The target is a helix-turn-helix protein from Microbacteriaceae: MVLVRQEIGDVLRDFRLQKGRTLRQVAGDASVALGYLSEVERGQKEASSEILAAVADALGTPLSIIMSEVSGRLAVMEGIDRVTGDSVPDTVPADLVAGFDAGLVRR

The starting antibody Fv, numbered sequentially along its heavy (H:) and light (L:) chains, was: VH: QVQLQESGPGLVQPSQSLSITCTVSGFAKAGYHMHWVRQSPGKGLEWLGVILVGILTSYNAAFISRLSISKDNSKSQVFFKMNSLQTNDTAIYFCVRMAGRRSDQAYWGQGTLVTVSA VL: DVLMTQTPLSLPVSLGDQASISCRSSQTLLEDDDDDALEWYLQKPGQSPKLLIYKASNRASGVPDRFSGSGSGTDFTLKISRVEAADLGVYYCFQNLYQPFTFGGGTKLEIK

This is the structural model for those sequences.
């Protein structure tokens, strides 16, 4: 419960790094202040639903995929479900992630 | 004590697939990102990819067409598969829990030598 | 890909000397105003790399205070104030900001 903002922040940073984007680039594309996004990624600020959506759009990643990763991290910490969650495969569709990476790398 | 141990085939023929299992122990509650790195005399240390705490993966673009990383959290195992090996894929392969924003420690397995030779 | 250039490639020293190793990145590693995504590793013969420094200047747990990291942006330095036999091996810098994450080519610290 208290750790949700930390897990969200960590996941946002992981996706940003996967896309080869700087904090400045994502903040600019999402129309948020650099310092604010930095604090969100560090788990020091709660991001609103609107900010999460804007950052997801800036990353070119569906918010549902981001939240699925958050859910998986929380489940591990809580010890509630099996390690292979019922609704998500143990391997994320590599073509979805690979397509985003390949497109970003070419730019 | 966190420990990582790679288990691989040692010798592989060209064009075949490589499978390595990383077994994680001493790490009970928190999830972990698991990175894969290889080391060869010609290219040094190369980052290959990562599987995140959840299920998401990210791969080095140079390897993305032939690399797959997966995991089984119930067995504390991470699996590395690379297809279409060539002799220049001869290297020591490591699984690595790298330092993160919230960690001042990194853990490397001992590495497993994979030789690609006819 | 971010190119990581280490100098020198080989650094012969006497025990007790100060040693200094340089790492330069082809892009800034400054993630925000406070953090550079730069790590230093030591690999001793027959062993896996061991983390020495993270975020350019923070010593990892258990690393002696004779190791210090400095620099920001694109230019980074690792210093060893009094080299001991246990410090011999190959030092690598590593960036973890831009995928693919990349290592420097290594600097071999060895006895004269």

Nothing here was measured experimentally; all structures and binding effects are computational predictions.

The first mutant, H:K29R with L:D35H, had lower predicted affinity than the starting design. H:Lys29 had only grazed the target's Val76 and Met77, whereas L:Asp35 had formed a salt bridge with its Arg42. Losing that charge pair was a plausible cost, but the mutant could not be placed reliably on the target. The starting design remained the incumbent, the best so far.

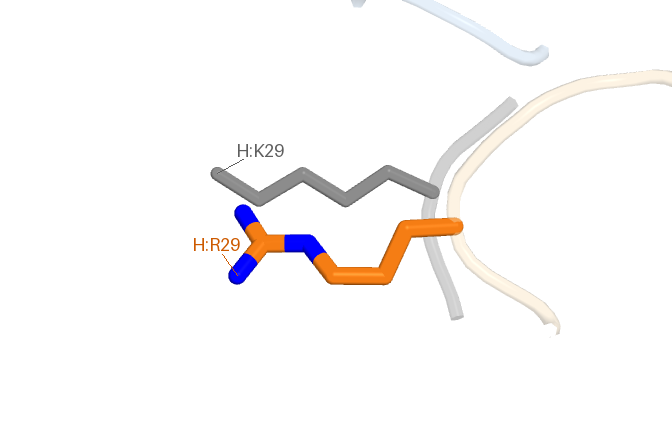
H:K29R laid onto the earlier pose, with the old side chain gray and the new one orange; target residues, otherwise blue, are too distant to appear. In every panel, a dashed line is a polar contact in that particular model; some don't hold up in repeat predictions, and the text doesn't count them.

H:I55V, H:T57K and H:R101Y together were a predicted loss for binding. H:Ile55 had rested against target Val88, H:Thr57 had made little contact, and H:Arg101 had paired with target Glu41. Tyrosine cannot supply that salt bridge, though without a trustworthy pose the cause stayed open.

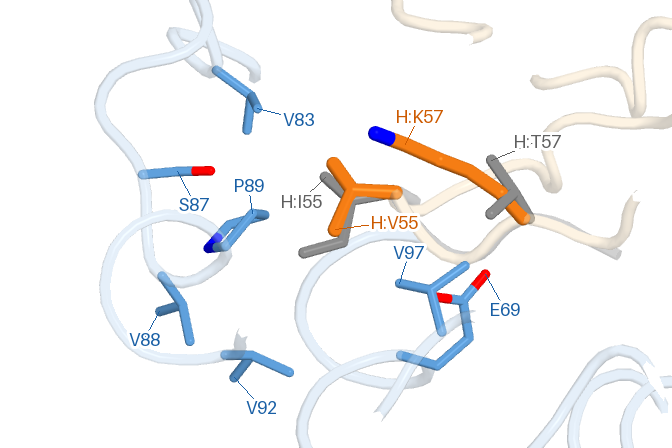
H:I55V and H:T57K, with target Glu69, Val88 and Val92.

H:H33Y with H:V53Q produced looser modelled binding than the incumbent. H:His33 had hydrogen-bonded to target Asp14, and H:Val53 had leaned on target Arg73. The larger replacements may have fitted poorly, but their positions were too uncertain to tell.

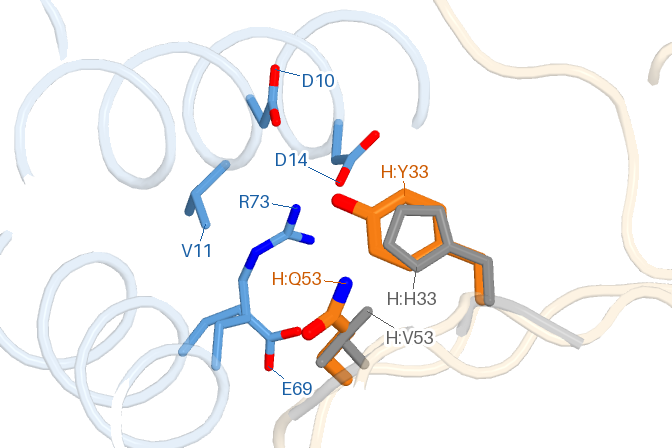
H:V53Q and H:H33Y laid onto the earlier pose, near target Asp14, Glu69 and Arg73.

When H:I55F and H:R102K were modelled, the complex was destabilized. H:Arg102 had bridged to target Asp10 and hydrogen-bonded to the backbone of target Arg42. Lysine keeps the charge but lacks arginine's forked end, and phenylalanine added bulk where H:Ile55 had met target Val88. No dependable structure emerged to test either explanation.

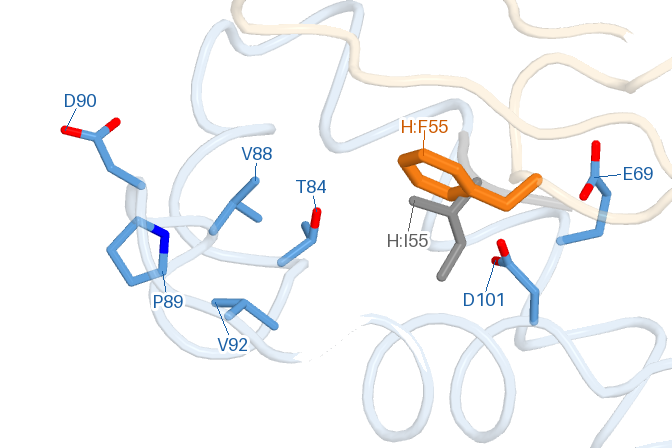
H:I55F, with target Glu69, Val88 and Pro89.

The mutant carrying H:G54R, L:E31L and L:Y98F was computed to bind less favorably than the incumbent. Leucine removed the charge that L:Glu31 had offered target Arg13 and Arg16, a possible penalty. The other edits fell where the H:Gly54 backbone had bonded to target Glu69 and L:Tyr98 had covered target Gly20 and Thr22. The new arrangement was unresolved.

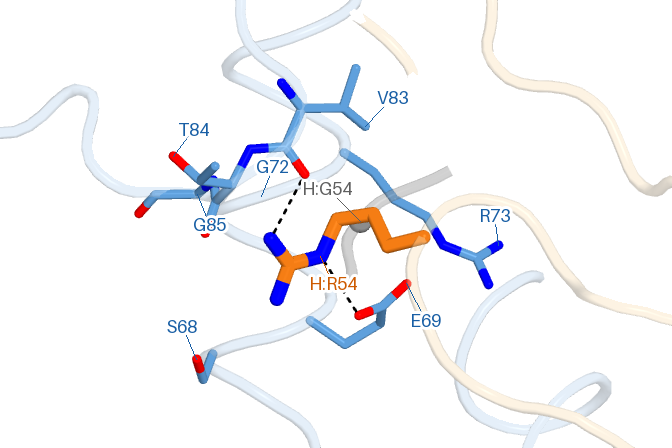
H:G54R, with target Glu69, Gly72 and Arg73.

H:K29M, H:L52H and H:V53H seemed to hurt predicted binding. H:Lys29 had been peripheral, but H:Leu52 had lain against target Asp14 and Glu69, and H:Val53 against target Arg73. Polar rings may have disturbed that packing, although the mutant's own contacts could not be established.

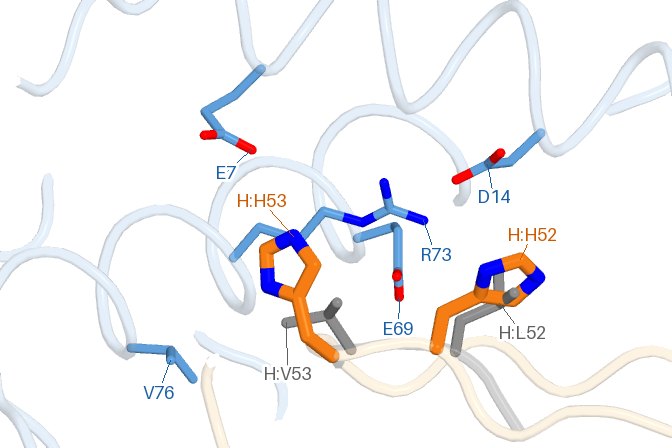
H:L52H and H:V53H, with target Asp14, Glu69 and Arg73.

For L:D35Q with L:Y98R, expected affinity was lower than the incumbent's. The edits neutralized the partner of target Arg42 and replaced the ring beside target Gly20 and Thr22 with a positive charge. Both could be unwelcome on an arginine-rich surface, but there was no reliable pose to confirm it.

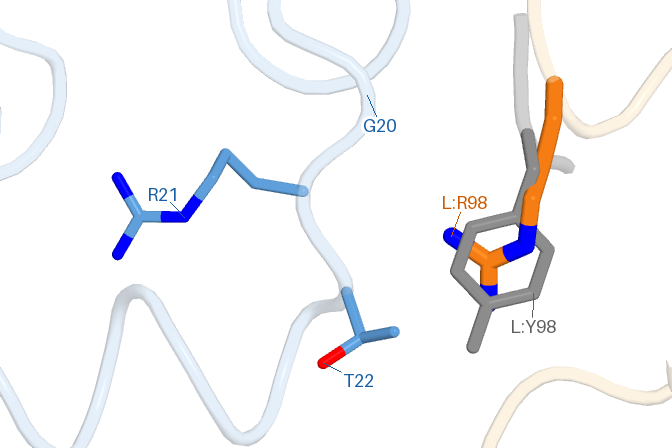
L:Y98R, with target Gly20, Arg21 and Thr22.

H:L52F, H:G54H and L:Y98M were a large predicted gain for binding, and this mutant became the incumbent. Where glycine had offered only a backbone hydrogen bond, H:His54 both bonded to target Glu69 and nestled against it and Gly72. H:Phe52 retained contact with target Asp14, and L:Met98 with target Thr22. The binder shifted, bringing H:Leu56 onto Asp14 and L:Leu97 onto Thr22, while H:Ile55 left target Val88 and H:Leu56 lost its backbone bond to Glu69. A glycine such as Gly72 leaves room on a helix for a ring, which may have helped, but no edit was tested alone.

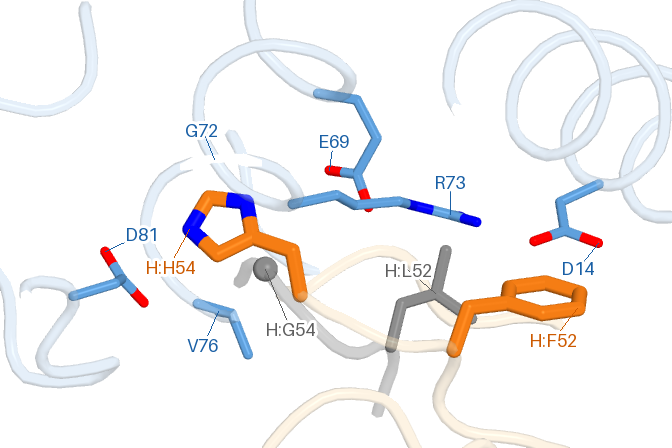
H:G54H and H:L52F, with target Asp14, Glu69 and Gly72.

H:A30F, H:L56V and L:D35Y produced much looser computed binding. L:Tyr35 exchanged the salt bridge to target Arg42 for a hydrogen bond to target Arg13. The shorter H:Val56 kept target Phe15 and picked up Glu69 but lost Asp14 and Gln18, while H:Phe30 merely brushed target Val76. The pose moved and H:His54 lost its hydrogen bond, so the damage was probably spread out.

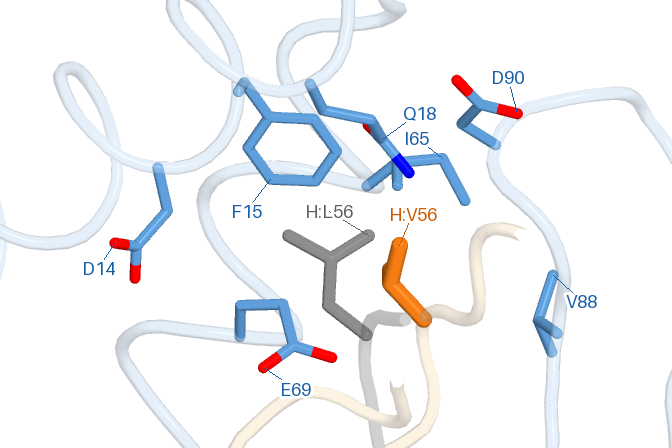
H:L56V, with target Asp14, Phe15, Gln18 and Glu69.

Modelling H:Y59W with L:D35A destabilized the complex. Neither H:Tyr59 nor its replacement held a steady target contact, and L:Ala35 gave up the bridge to target Arg42. That made the missing acid the likelier cause, despite a new contact between H:Ser74 and target Arg82.

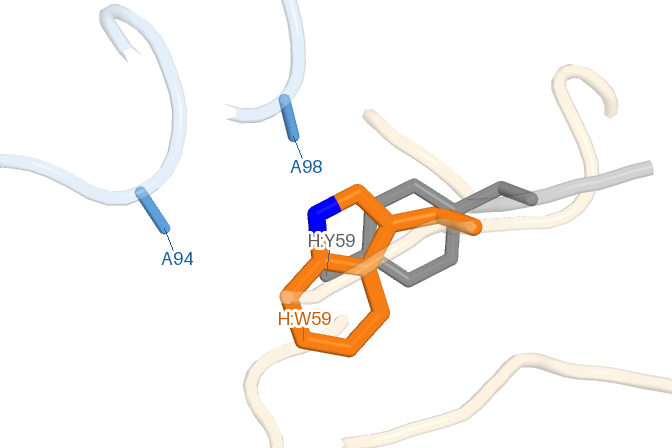
H:Y59W, with target Ala94 and Ala98.

In the predicted complex, the H:H54R and H:S58A mutant bound less favorably than the incumbent. H:Arg54 gained a salt bridge to target Glu69 but no longer covered Gly72, and the binder shifted. H:Ala58 still met target Gln18, as serine had. This hinted that a ring suited position H:54 better than a complementary charge.

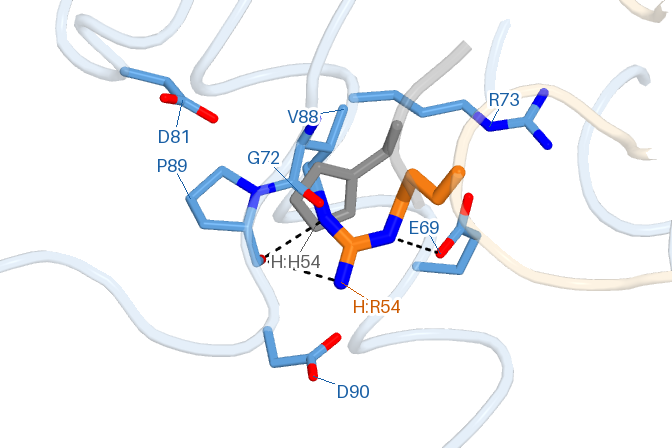
H:H54R, with target Glu69, Gly72 and Arg73.

H:H54F with L:Q99F seemed to help predicted binding, and both edits were carried forward. H:Phe54 gave up histidine's hydrogen bond but spread across target Glu69, Gly72, Arg73 and Arg82. Long charged side chains have carbon-rich stems that can support such a ring. L:Phe99 lay against target Leu17 and Gln18, where glutamine had reached only Leu17. Broader packing may have outweighed losses elsewhere, including the bridge from L:Glu31 to target Arg13.

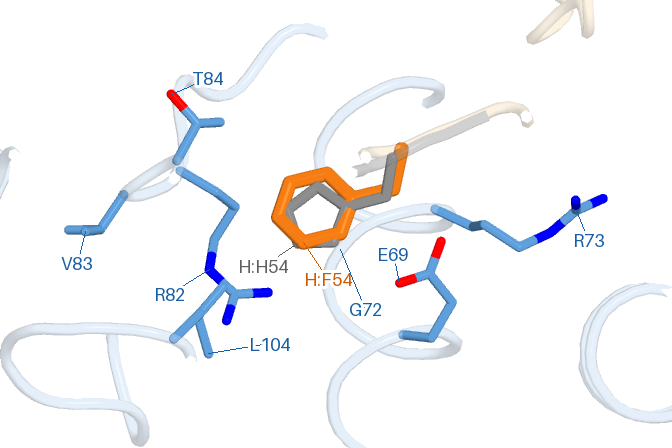
H:H54F, with target Glu69, Gly72, Arg73 and Arg82.

The L:L30Q and L:F99W mutant had far lower predicted affinity than the new incumbent. L:Gln30 lost a faint contact with target Arg24, while L:Trp99 kept target Leu17 and Gln18 and even bonded to the Leu17 backbone. Elsewhere, H:Phe54 left target Arg82 and L:Asp32 left target Leu34. These changes did not readily explain so large a drop.

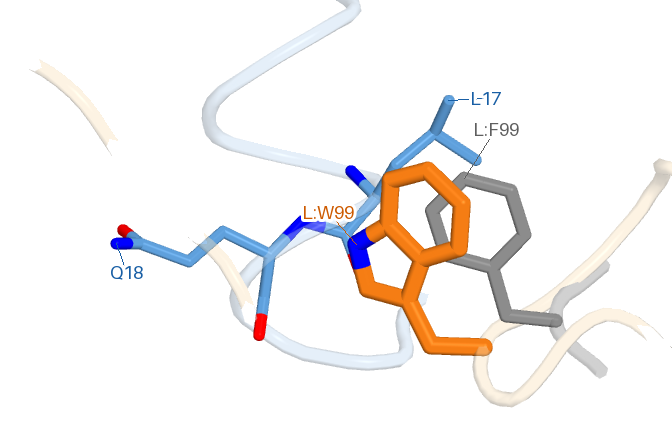
L:F99W, with target Leu17 and Gln18.

H:F52Y, H:R102W and L:D32S were a large loss for modelled binding. H:Arg102 had engaged target Gln6, Asp10 and Arg42; in the shifted pose, tryptophan met only target Met77. L:Ser32 lost aspartate's hydrogen bond to target Ser38 and its contact with Leu34. H:Tyr52 stayed on target Asp14, so the other edits looked more suspect.

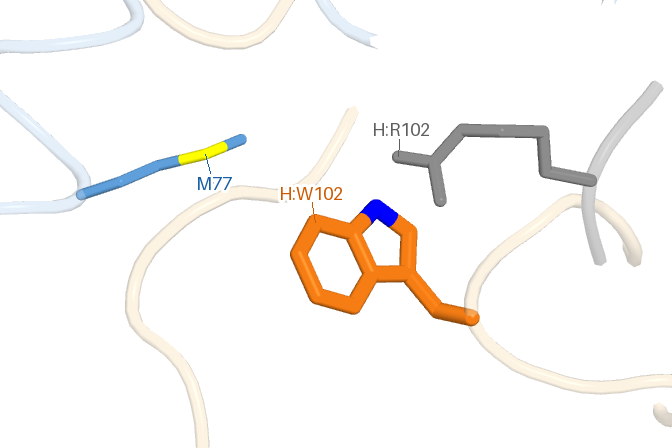
H:R102W beside target Met77, with the old binder laid onto the new pose.

Compared with the incumbent, H:F54G, H:R101H and L:E31D gave much looser predicted binding. Glycine abandoned nearly all the surface H:Phe54 had covered, and the shorter L:Asp31 no longer reached target Arg16. H:His101 hydrogen-bonded to target Asp10 and Arg13 but lost the bridge to Glu41. The binder moved, apparently weakened at several sites at once.

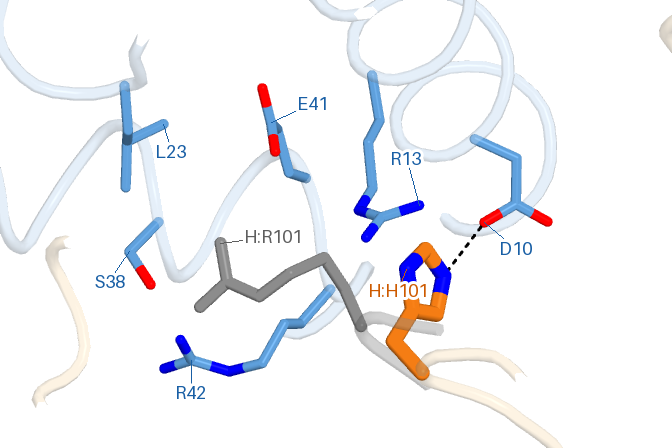
H:R101H, with target Asp10, Arg13, Glu41 and Arg42.

With H:F52L, H:R101H and L:D35N, the modelled complex was less stable. H:Leu52 still met target Asp14, and L:Asn35 skimmed target Arg42, which was all the incumbent's aspartate did. H:His101 made new hydrogen bonds but lost arginine's salt bridge to target Glu41 and its bond to Ser38. That trade may have been costly, as may the packing lost by H:Val53, H:Leu56 and H:Ser58.

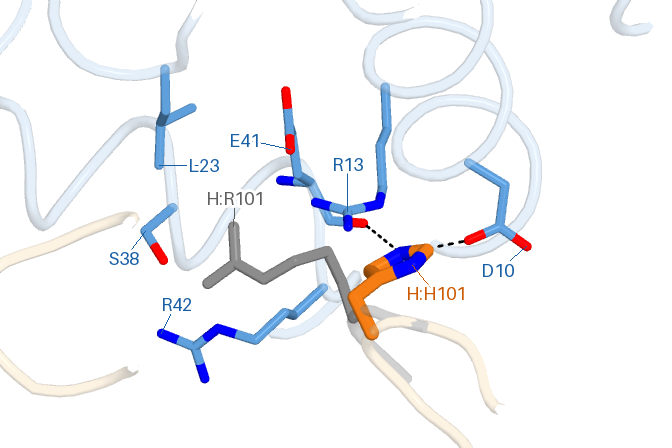
H:R101H, with target Asp10, Arg13, Ser38 and Glu41.

The H:F54H and H:I55V mutant was computed to bind about as favorably as the incumbent, which stayed in place. H:His54 regained the hydrogen bond to target Glu69 and kept Gly72, but released Arg73 and Arg82. H:Val55 lost isoleucine's contact with target Arg106. Either ring thus appeared acceptable at H:54, suggesting that L:Q99F had contributed to the earlier gain.

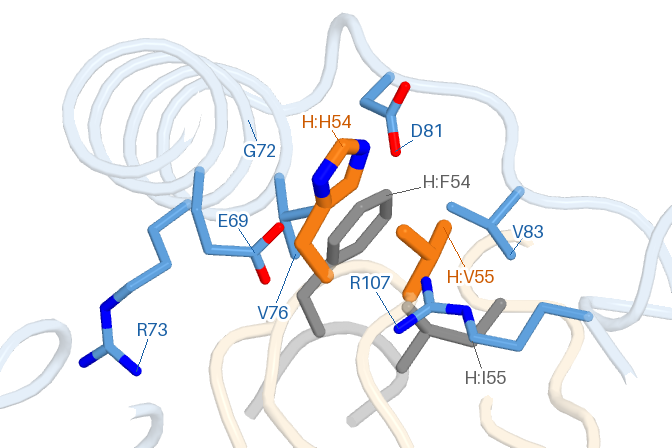
H:F54H and H:I55V, with target Glu69, Gly72 and Arg73.

The best design, predicted to bind far better than the start, carried H:L52F, H:G54F, L:Y98M and L:Q99F: VH: QVQLQESGPGLVQPSQSLSITCTVSGFAKAGYHMHWVRQSPGKGLEWLGVIFVFILTSYNAAFISRLSISKDNSKSQVFFKMNSLQTNDTAIYFCVRMAGRRSDQAYWGQGTLVTVSA VL: DVLMTQTPLSLPVSLGDQASISCRSSQTLLEDDDDDALEWYLQKPGQSPKLLIYKASNRASGVPDRFSGSGSGTDFTLKISRVEAADLGVYYCFQNLMFPFTFGGGTKLEIK

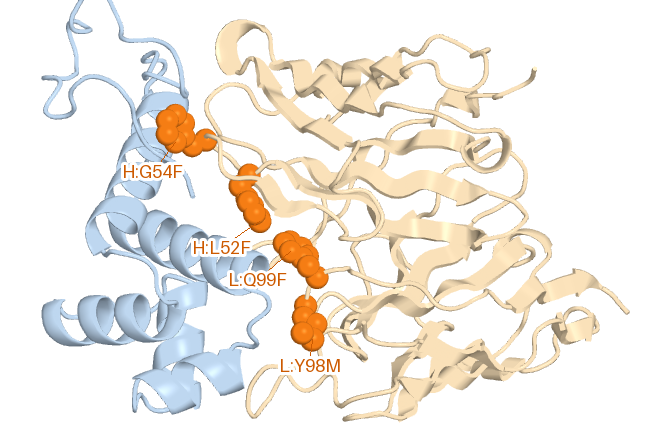
The final complex, with the target pale blue, the binder pale orange and the side chains changed from the start as orange spheres.

The predictions favored a ring at H:54, phenylalanine or histidine, lying over target Glu69 and Gly72. They also favored a combination of H:Phe52 against target Asp14, L:Met98 against Thr22, and L:Phe99 against Leu17 and Gln18, though these individual contributions were never isolated. H:Val53 and H:Leu56 supplied further nonpolar packing, against target Arg73 and Phe15 respectively.

Around that packing, the predictions favored keeping the charged side chains: H:Arg101 for target Glu41, H:Arg102 for Asp10, L:Glu31 for Arg16 and L:Asp32 for Ser38. Every mutant that replaced L:Asp35 also fared worse, even though its bridge to target Arg42 had faded by the end.

The choices to avoid, all judged from combined edits, were replacing those charged residues, even with the same charge, putting glycine or arginine at H:54, and enlarging L:Phe99 to tryptophan. An added hydrogen bond or salt bridge did not guarantee better predicted binding; this target appeared to prefer well-fitted rings with the surrounding charges left in place.